# Mutational analysis of a minibinder against a Gordonia DUF2249 protein

The site on the target, a DUF2249 domain-containing protein from Gordonia, mixed charged side chains and exposed backbone with prolines and other nonpolar groups. A binder had to cover the nonpolar surface while compensating polar groups for the water it displaced.

Target sequence: MADIELDVREIPKPQRHPKIFGIFDDLSVGEALILVNDHDPIPLHGQFEDVRAGAYSWEYLVREPRDYRIRIGKTADVEPASPDAPAATHNPATAPESAQQLLGDN

Starting 77-residue minibinder: PSEKEKEEIKQILFEQVIANYEDYLGMGSERELENAIERQVKYHIKNFKWKVSKRDLREIIRDVIRMVKAELKRLAQ

Modelled complex:
């Protein structure tokens, strides 16, 4: 099972999310995208939870300063909500568990 | 960490937080912004497995908040 690698560091920010979701939606269940970035893509992770909840996995393969590699796997075939419709969350404070786990650990 | 190591930690944390700056532009108050930055600093310190004292953590949070607020003002110009 070969994962598709996408390095977004050279992609302009407005084009990143549409390209990522385009690749993800073309995956079969069990396949994955390896995202390469220089920071933790927290807004992207939130968008996946908003529009692909229950159908994706998120695994940090490398989580270092300036070097992030995340495996984003398709775990179920669900009819996707549009990535252009971010209405599922109302508040950045309800961000996904990767960000939210630190909010309560003072 | 040494003073030099603390300054590098602050720079890395600033870079991580500012990379997602759009999340902070809609904050309704300065206190909400500062609280969000503090949460992000603690999140990254945990994920990078950095060991810092409570005193050093307070210094890092304070300075990263200052750095991010200054950069957000620059970006708004």
């Amino acid at each position: 099972m070969a994962d598709i690698e996408l390095d977004v560091r050279e992609i302009p920010k407005p084009q990143r999310h549409p390209k990522i979701f385009g690749i993800f939606d073309d995956l079969s269940v069990g396949e994955a995208l390896i995202l390469v970035n220089d920071h933790d893509p927290i807004p992207l992770h939130g968008q996946f939870e908003d529009v692909r909840a229950g159908a994706y996995s998120w695994e940090y393969l490398v989580r270092e300063p300036r070097d992030y590699r995340i495996r984003i796997g398709k775990t179920a075939d669900v009819e996707p909500a549009s990535p252009d419709a971010p209405a599922a969350t109302h508040n950045p404070a309800t961000a996904p568990e990767s960000a939210q786990q630190l909010l309560g650990d003072n | 960490p040494s003073e030099k190591e603390k300054e590098e930690i602050k720079q890395i944390l600033f870079e991580q937080v500012i990379a997602n700056y759009e999340d902070y532009l809609g904050m309704g108050s300065e206190r909400e912004l500062e609280n969000a930055i503090e949460r992000q600093v603690k999140y990254h310190i945990k994920n990078f497995k950095w060991k810092v004292s409570k005193r050093d953590l307070r210094e890092i949070i304070r300075d990263v908040i200052r750095m991010v607020k200054a950069e957000l003002k620059r970006l708004a110009q």

All structures and changes in binding were computed predictions, not measurements. Each round mutated the incumbent, the best design up to that point.

## The binder's helical face

In round 1, Ala19Gln was predicted to be unfavorable for binding. Ala19, in binder helix 1, had rested against target His39 while its backbone hydrogen-bonded to target Lys13. The variant could not be placed reliably, perhaps because glutamine was too large for that space, and it was dropped.

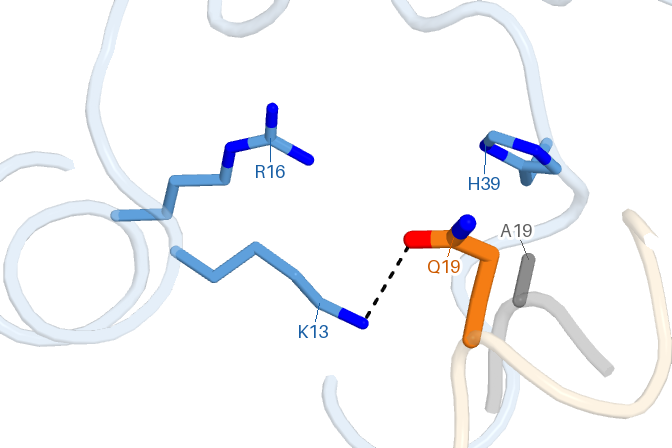
Ala19Gln near target Lys13, Arg16 and His39, with the old side chain gray, the new one orange and target residues blue. Throughout, dashed lines are the polar contacts of just the one model drawn; the discussion ignores those that don't recur across predictions.

The round 2 binder, carrying Glu22Tyr and Arg39Val, roughly matched the incumbent in predicted binding. Loop position 22 exchanged a salt bridge with target Lys13 for packing against it. In helix 2, Arg39 had grazed target Leu102, whereas valine, along with binder Tyr43, met target Pro96 in a shifted pose. New packing may have offset the lost charge pair, but neither mutation was kept.

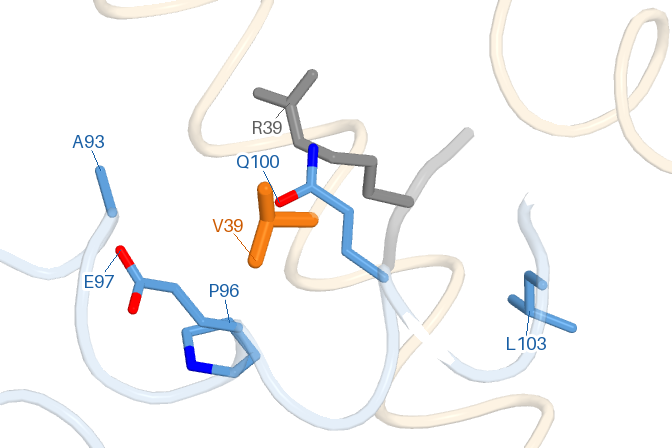
Arg39Val with target Pro96, Glu97, Gln100 and Leu103.

With Ile12Leu and Phe48Leu in round 3, much predicted affinity was lost. Ile12 in helix 1 and Phe48 in helix 2 had converged on target Pro65, with the phenyl ring also covering target Glu64 and Tyr68. The rejected variant had no dependable pose. Both replacements were hydrophobic, so shape probably mattered, although their effects could not be separated.

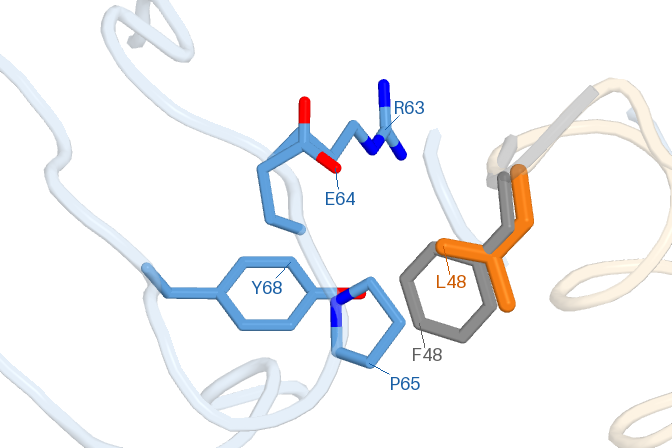
Phe48Leu laid onto the earlier pose, with target Arg63, Glu64, Pro65 and Tyr68.

In round 4, Glu15Thr and Gly28Leu improved predicted binding, and both were carried forward. Position 15 in helix 1 gave up a salt bridge to target Arg66, and neither threonine nor the loop leucine made a steady contact. As the pose shifted, binder Gln16 traded a hydrogen bond to the backbone of target Asp38 for bonds to target Tyr68 and the Pro65 backbone. The benefit therefore appeared indirect.

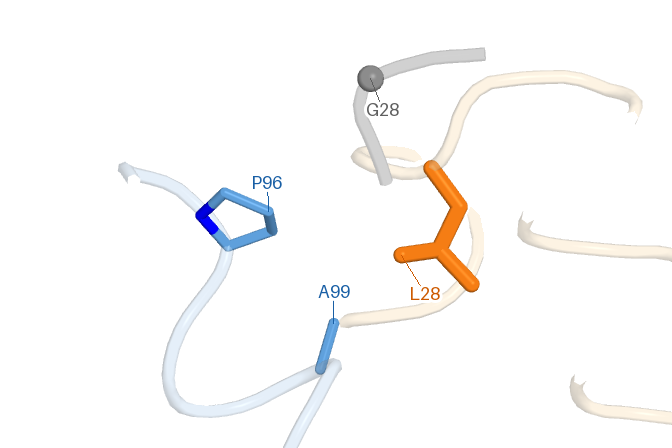
Gly28Leu near target Pro96 and Ala99, with the old binder laid onto the new pose.

Round 5 tested Asn20Gln with Arg39Tyr, and the computed verdict was a large loss. Asn20 in helix 1 had hydrogen-bonded to target His39 and the Asp40 backbone and touched target Pro43. Binder Arg39 had lain against target Leu103, bonding to its backbone. Either a longer amide or a rigid ring could have upset this geometry, but the discarded variant gave no trustworthy pose to inspect.

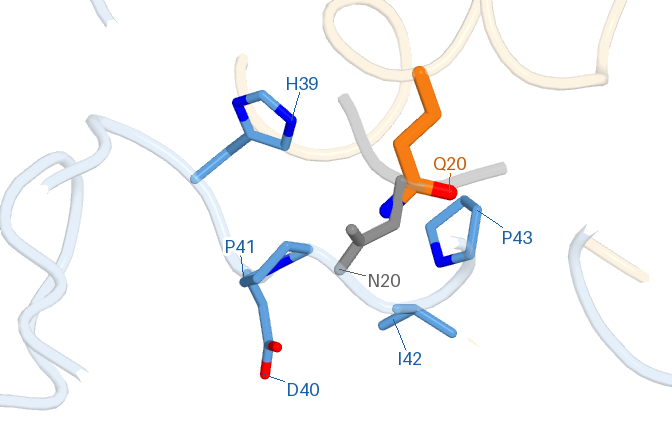
Asn20Gln with target His39, Asp40 and Pro43.

For Tyr24Glu and Gln40Met in round 6, the model indicated impaired binding, and the incumbent stood. The binder's loop residue Tyr24 had covered target Ser98 and Ala99, while Gln40 in helix 2 only brushed target Ile42 and Leu102. Replacing a ring with a charge plausibly cost packing, though the variant's placement was uncertain and methionine may have contributed.

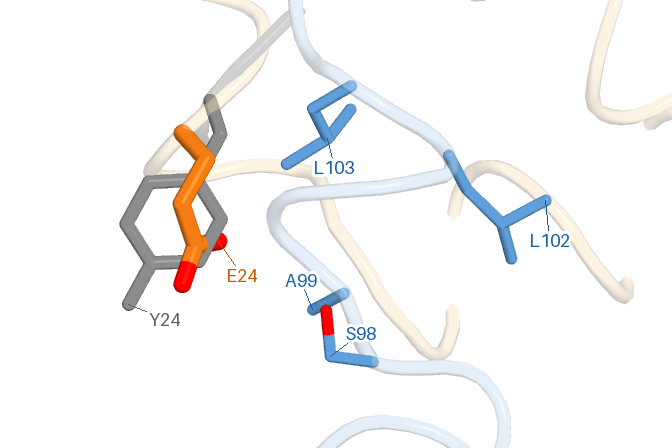
Tyr24Glu with target Ser98, Ala99, Leu102 and Leu103.

## The target's His39 loop and C-terminal segment

In round 7, Gln16Glu with Leu25Pro was predicted to be strongly favorable, and this variant became the incumbent. Glu16 in helix 1 retained packing on target His39 and hydrogen bonds to target Tyr68 and the Asp40 backbone. It lost the bond to target Pro65 but added packing against Tyr68. In the binder loop, proline gave up leucine's faint contact with target Leu102.

The pose also moved. Binder Asn20 and Tyr21 engaged target Leu103, and binder Arg39 bonded to the backbone of target Gln101. Meanwhile, Asn20 lost its hydrogen bonds and binder Tyr43 stopped packing on target Asp40. Both a stronger hydrogen-bond acceptor and a stiffer loop could have helped.

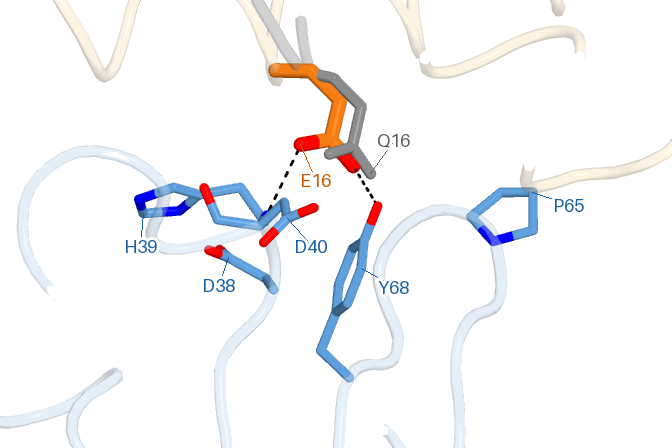
Gln16Glu with target His39, Asp40, Pro65 and Tyr68.

The round 8 binder, carrying Arg39Gln and Phe48Ile, fell far short of the incumbent in predicted binding. Arg39 had held target Gln101, and Phe48 had spanned target Arg63, Glu64, Pro65 and Tyr68. No reliable complex emerged. Glutamine's shorter reach or isoleucine's lack of a flat ring may have been responsible.

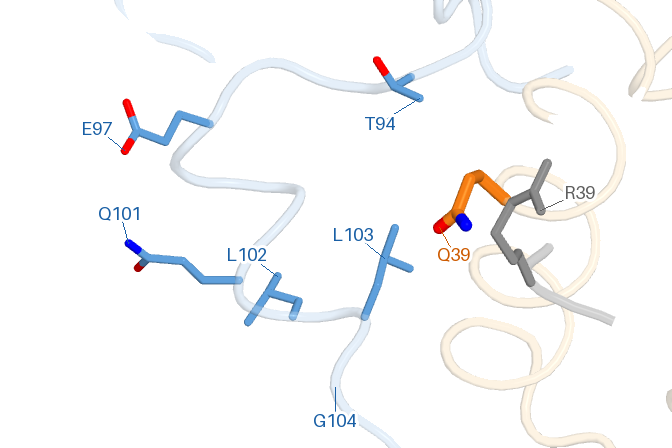
Arg39Gln with target Gln101, Leu102 and Leu103.

As a result of Glu16Met and Gln40Lys in round 9, predicted affinity dropped sharply, and both were rejected. Methionine lacked the carboxylate suited to bonding with target Tyr68 and the Asp40 backbone. Lysine added length and charge where binder Gln40 had bonded to the backbone of target Leu102. Without a credible pose, either remained a possible cause.

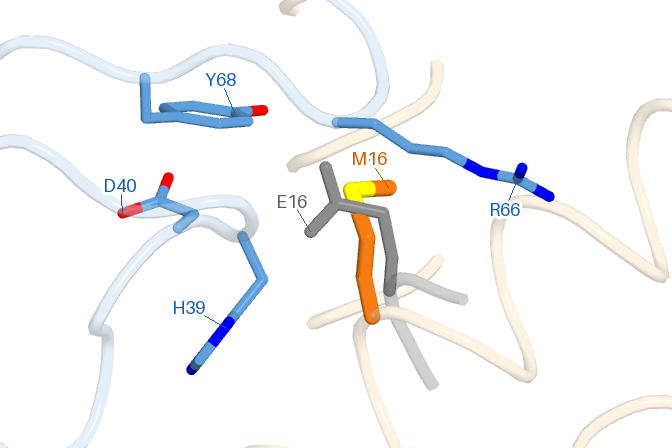
Glu16Met with target His39, Asp40, Arg66 and Tyr68.

In round 10, Leu28Ile and Arg39Glu greatly weakened predicted binding and were not retained. Binder residue 28 moved from target Gly104 to Thr94, and Glu39 found no lasting partner. In the altered pose, binder Asn20, Tyr21 and Gln40 lost interactions with target Leu102 and Leu103. A carboxylate's inability to donate a hydrogen bond to a backbone carbonyl may have helped release this segment.

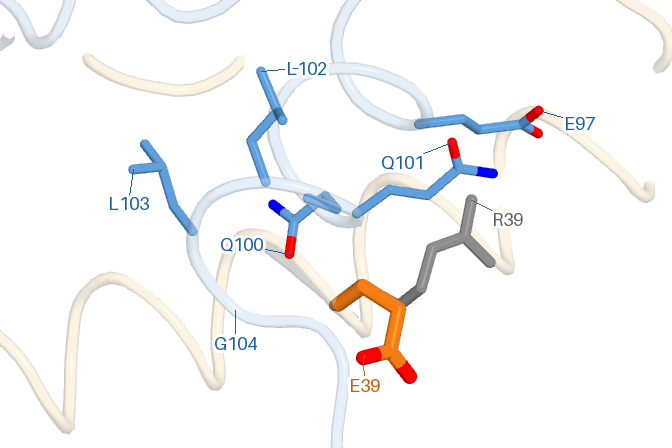
Arg39Glu with target Glu97, Gln101, Leu102 and Leu103.

## The target's Pro65–Arg66 loop

Round 11 tested Gln11Thr, and the computed verdict was neutral. Both side chains at this helix 1 position only skimmed target Arg66, suggesting a peripheral role. Glutamine stayed.

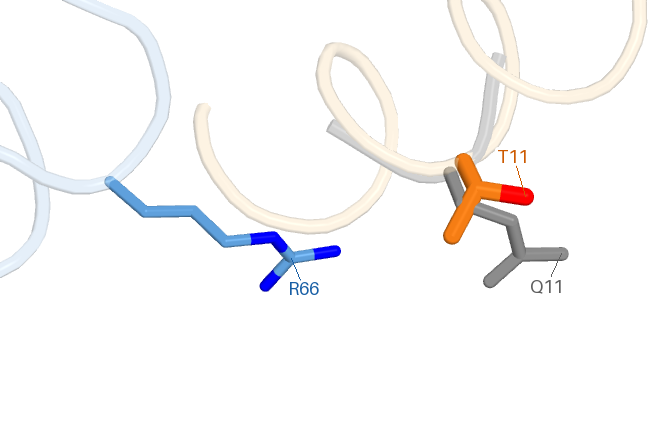
Gln11Thr beside target Arg66.

For Phe48Gln in round 12, the model indicated severely impaired binding. Glutamine still touched target Pro65 and bonded to the Arg63 backbone, but no longer packed on target Arg63, Glu64 or Tyr68. Binder Asn47 gained a hydrogen bond to target Arg63, while binder Gln40 lost its bond to target Leu102. This single mutation suggested that new polar bonds could not replace the ring's broad packing, and phenylalanine remained.

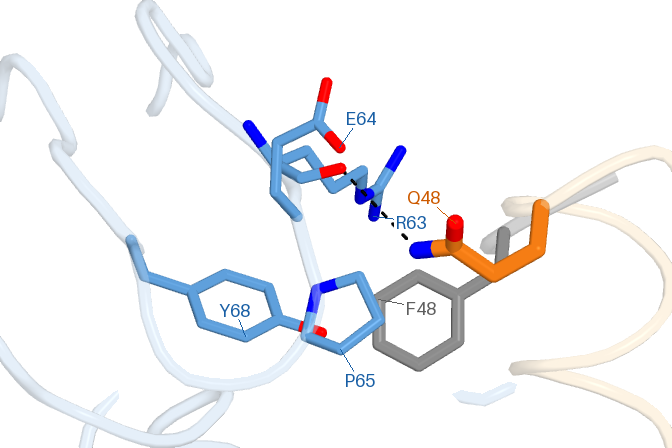
Phe48Gln with target Arg63, Glu64, Pro65 and Tyr68.

In round 13, Ile12Leu with His44Tyr was predicted to be strongly unfavorable and was discarded. Leucine kept the contact with target Pro65 and added Arg66. In helix 2, His44 had lightly touched target Asp40, Ile42 and Tyr68, whereas tyrosine leaned on Asp40. Binder Asn20 left target Pro43, but these modest changes did not explain so large a loss.

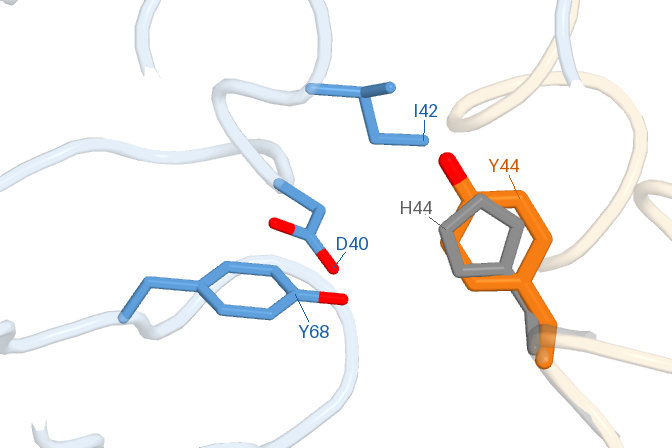
His44Tyr with target Asp40, Ile42 and Tyr68.

## Binder helix 1 and the adjoining loop

The round 14 binder, carrying the reversion Glu16Gln, underperformed the incumbent in predicted binding. Glutamine kept its contacts with target His39 and Asp40 and regained the bond to the Pro65 backbone, but lost target Tyr68. This isolated a benefit of glutamate, which was retained. It probably engaged that tyrosine better, since glutamine had earlier bonded to it without packing against it.

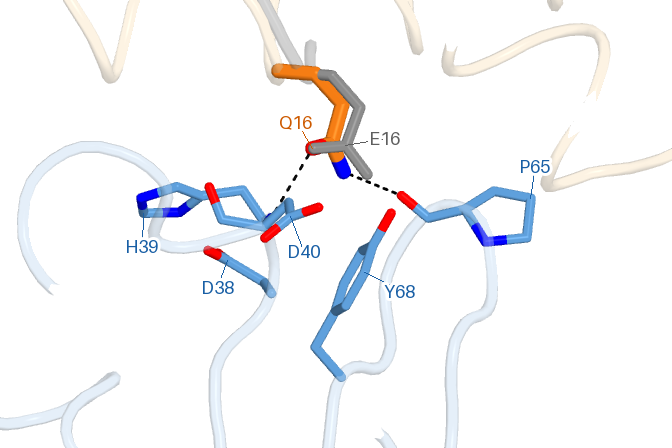
Glu16Gln with target His39, Asp40, Pro65 and Tyr68.

With Tyr21Met and Leu28Ser in round 15, substantial predicted affinity was lost, leaving the incumbent unchanged. Tyr21 in helix 1 had bonded to the backbone of target Leu103, and binder Leu28 had rested on target Gly104. Neither replacement held a contact. In the shifted pose, binder Tyr24 reached target Pro43, but binder Arg39 and Gln40 lost their hydrogen bonds, suggesting that the contacts along the target's C-terminal segment depended on one another.

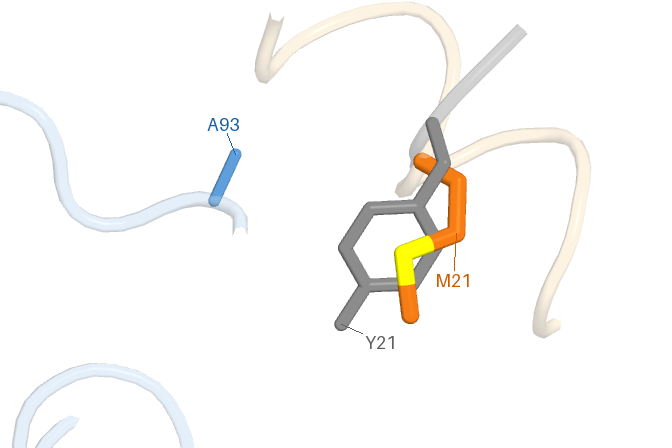
Tyr21Met near target Ala93, with the old binder laid onto the new pose.

In round 16, Thr15Glu improved predicted binding and was adopted. Threonine had scarcely reached target Arg66, whereas the longer, negatively charged glutamate restored the original salt bridge. The round 4 gain may thus have come from Gly28Leu, although that mutation was never tested alone.

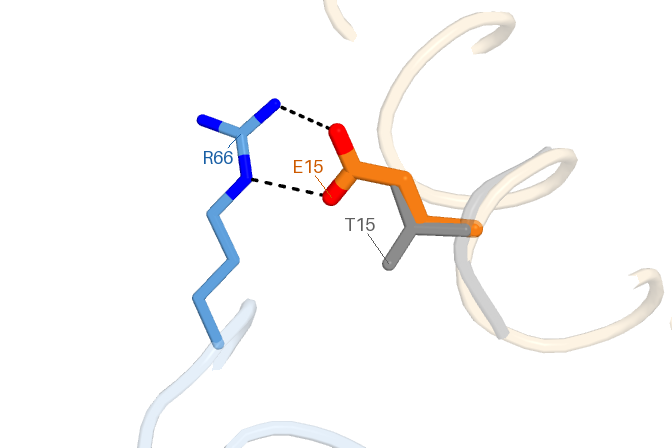
Thr15Glu beside target Arg66.

## The assembled interface

The round 16 design was the best overall, with a confidently modelled interface and far better predicted binding than the start. It differed from the start by Gln16Glu, Leu25Pro and Gly28Leu.

Final sequence: PSEKEKEEIKQILFEEVIANYEDYPGMLSERELENAIERQVKYHIKNFKWKVSKRDLREIIRDVIRMVKAELKRLAQ

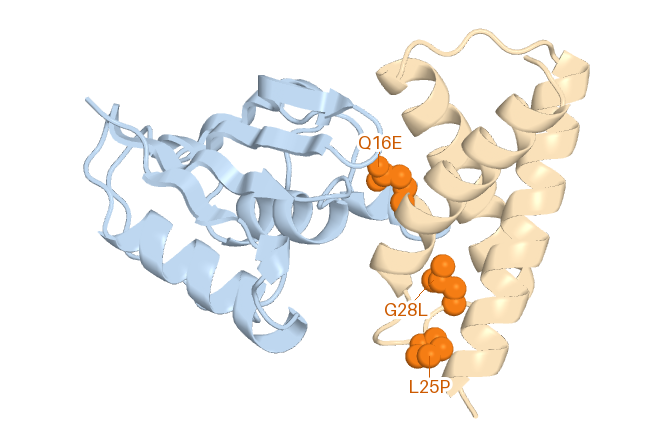
The final complex, with the target pale blue, the binder pale orange and side chains that differ from the start as orange spheres.

The predictions favored glutamate at binder position 15, pairing with target Arg66, and at position 16, engaging target Tyr68 and the Asp40 backbone. They also favored a small residue at position 19 against target His39 and a phenyl ring at position 48 over target Pro65 and Tyr68. Single mutations supported each of these preferences, while position 11 tolerated a change.

Paired mutations gave less certain support for binder Ile12 and Asn20, for leucine at position 28, and for the hydrogen-bond donors Tyr21, Arg39 and Gln40 along the backbone of target residues 101–103. The predictions argued against enlarging Ala19, neutralizing Glu16, removing the Phe48 ring, or losing the donors facing the target's C-terminal segment.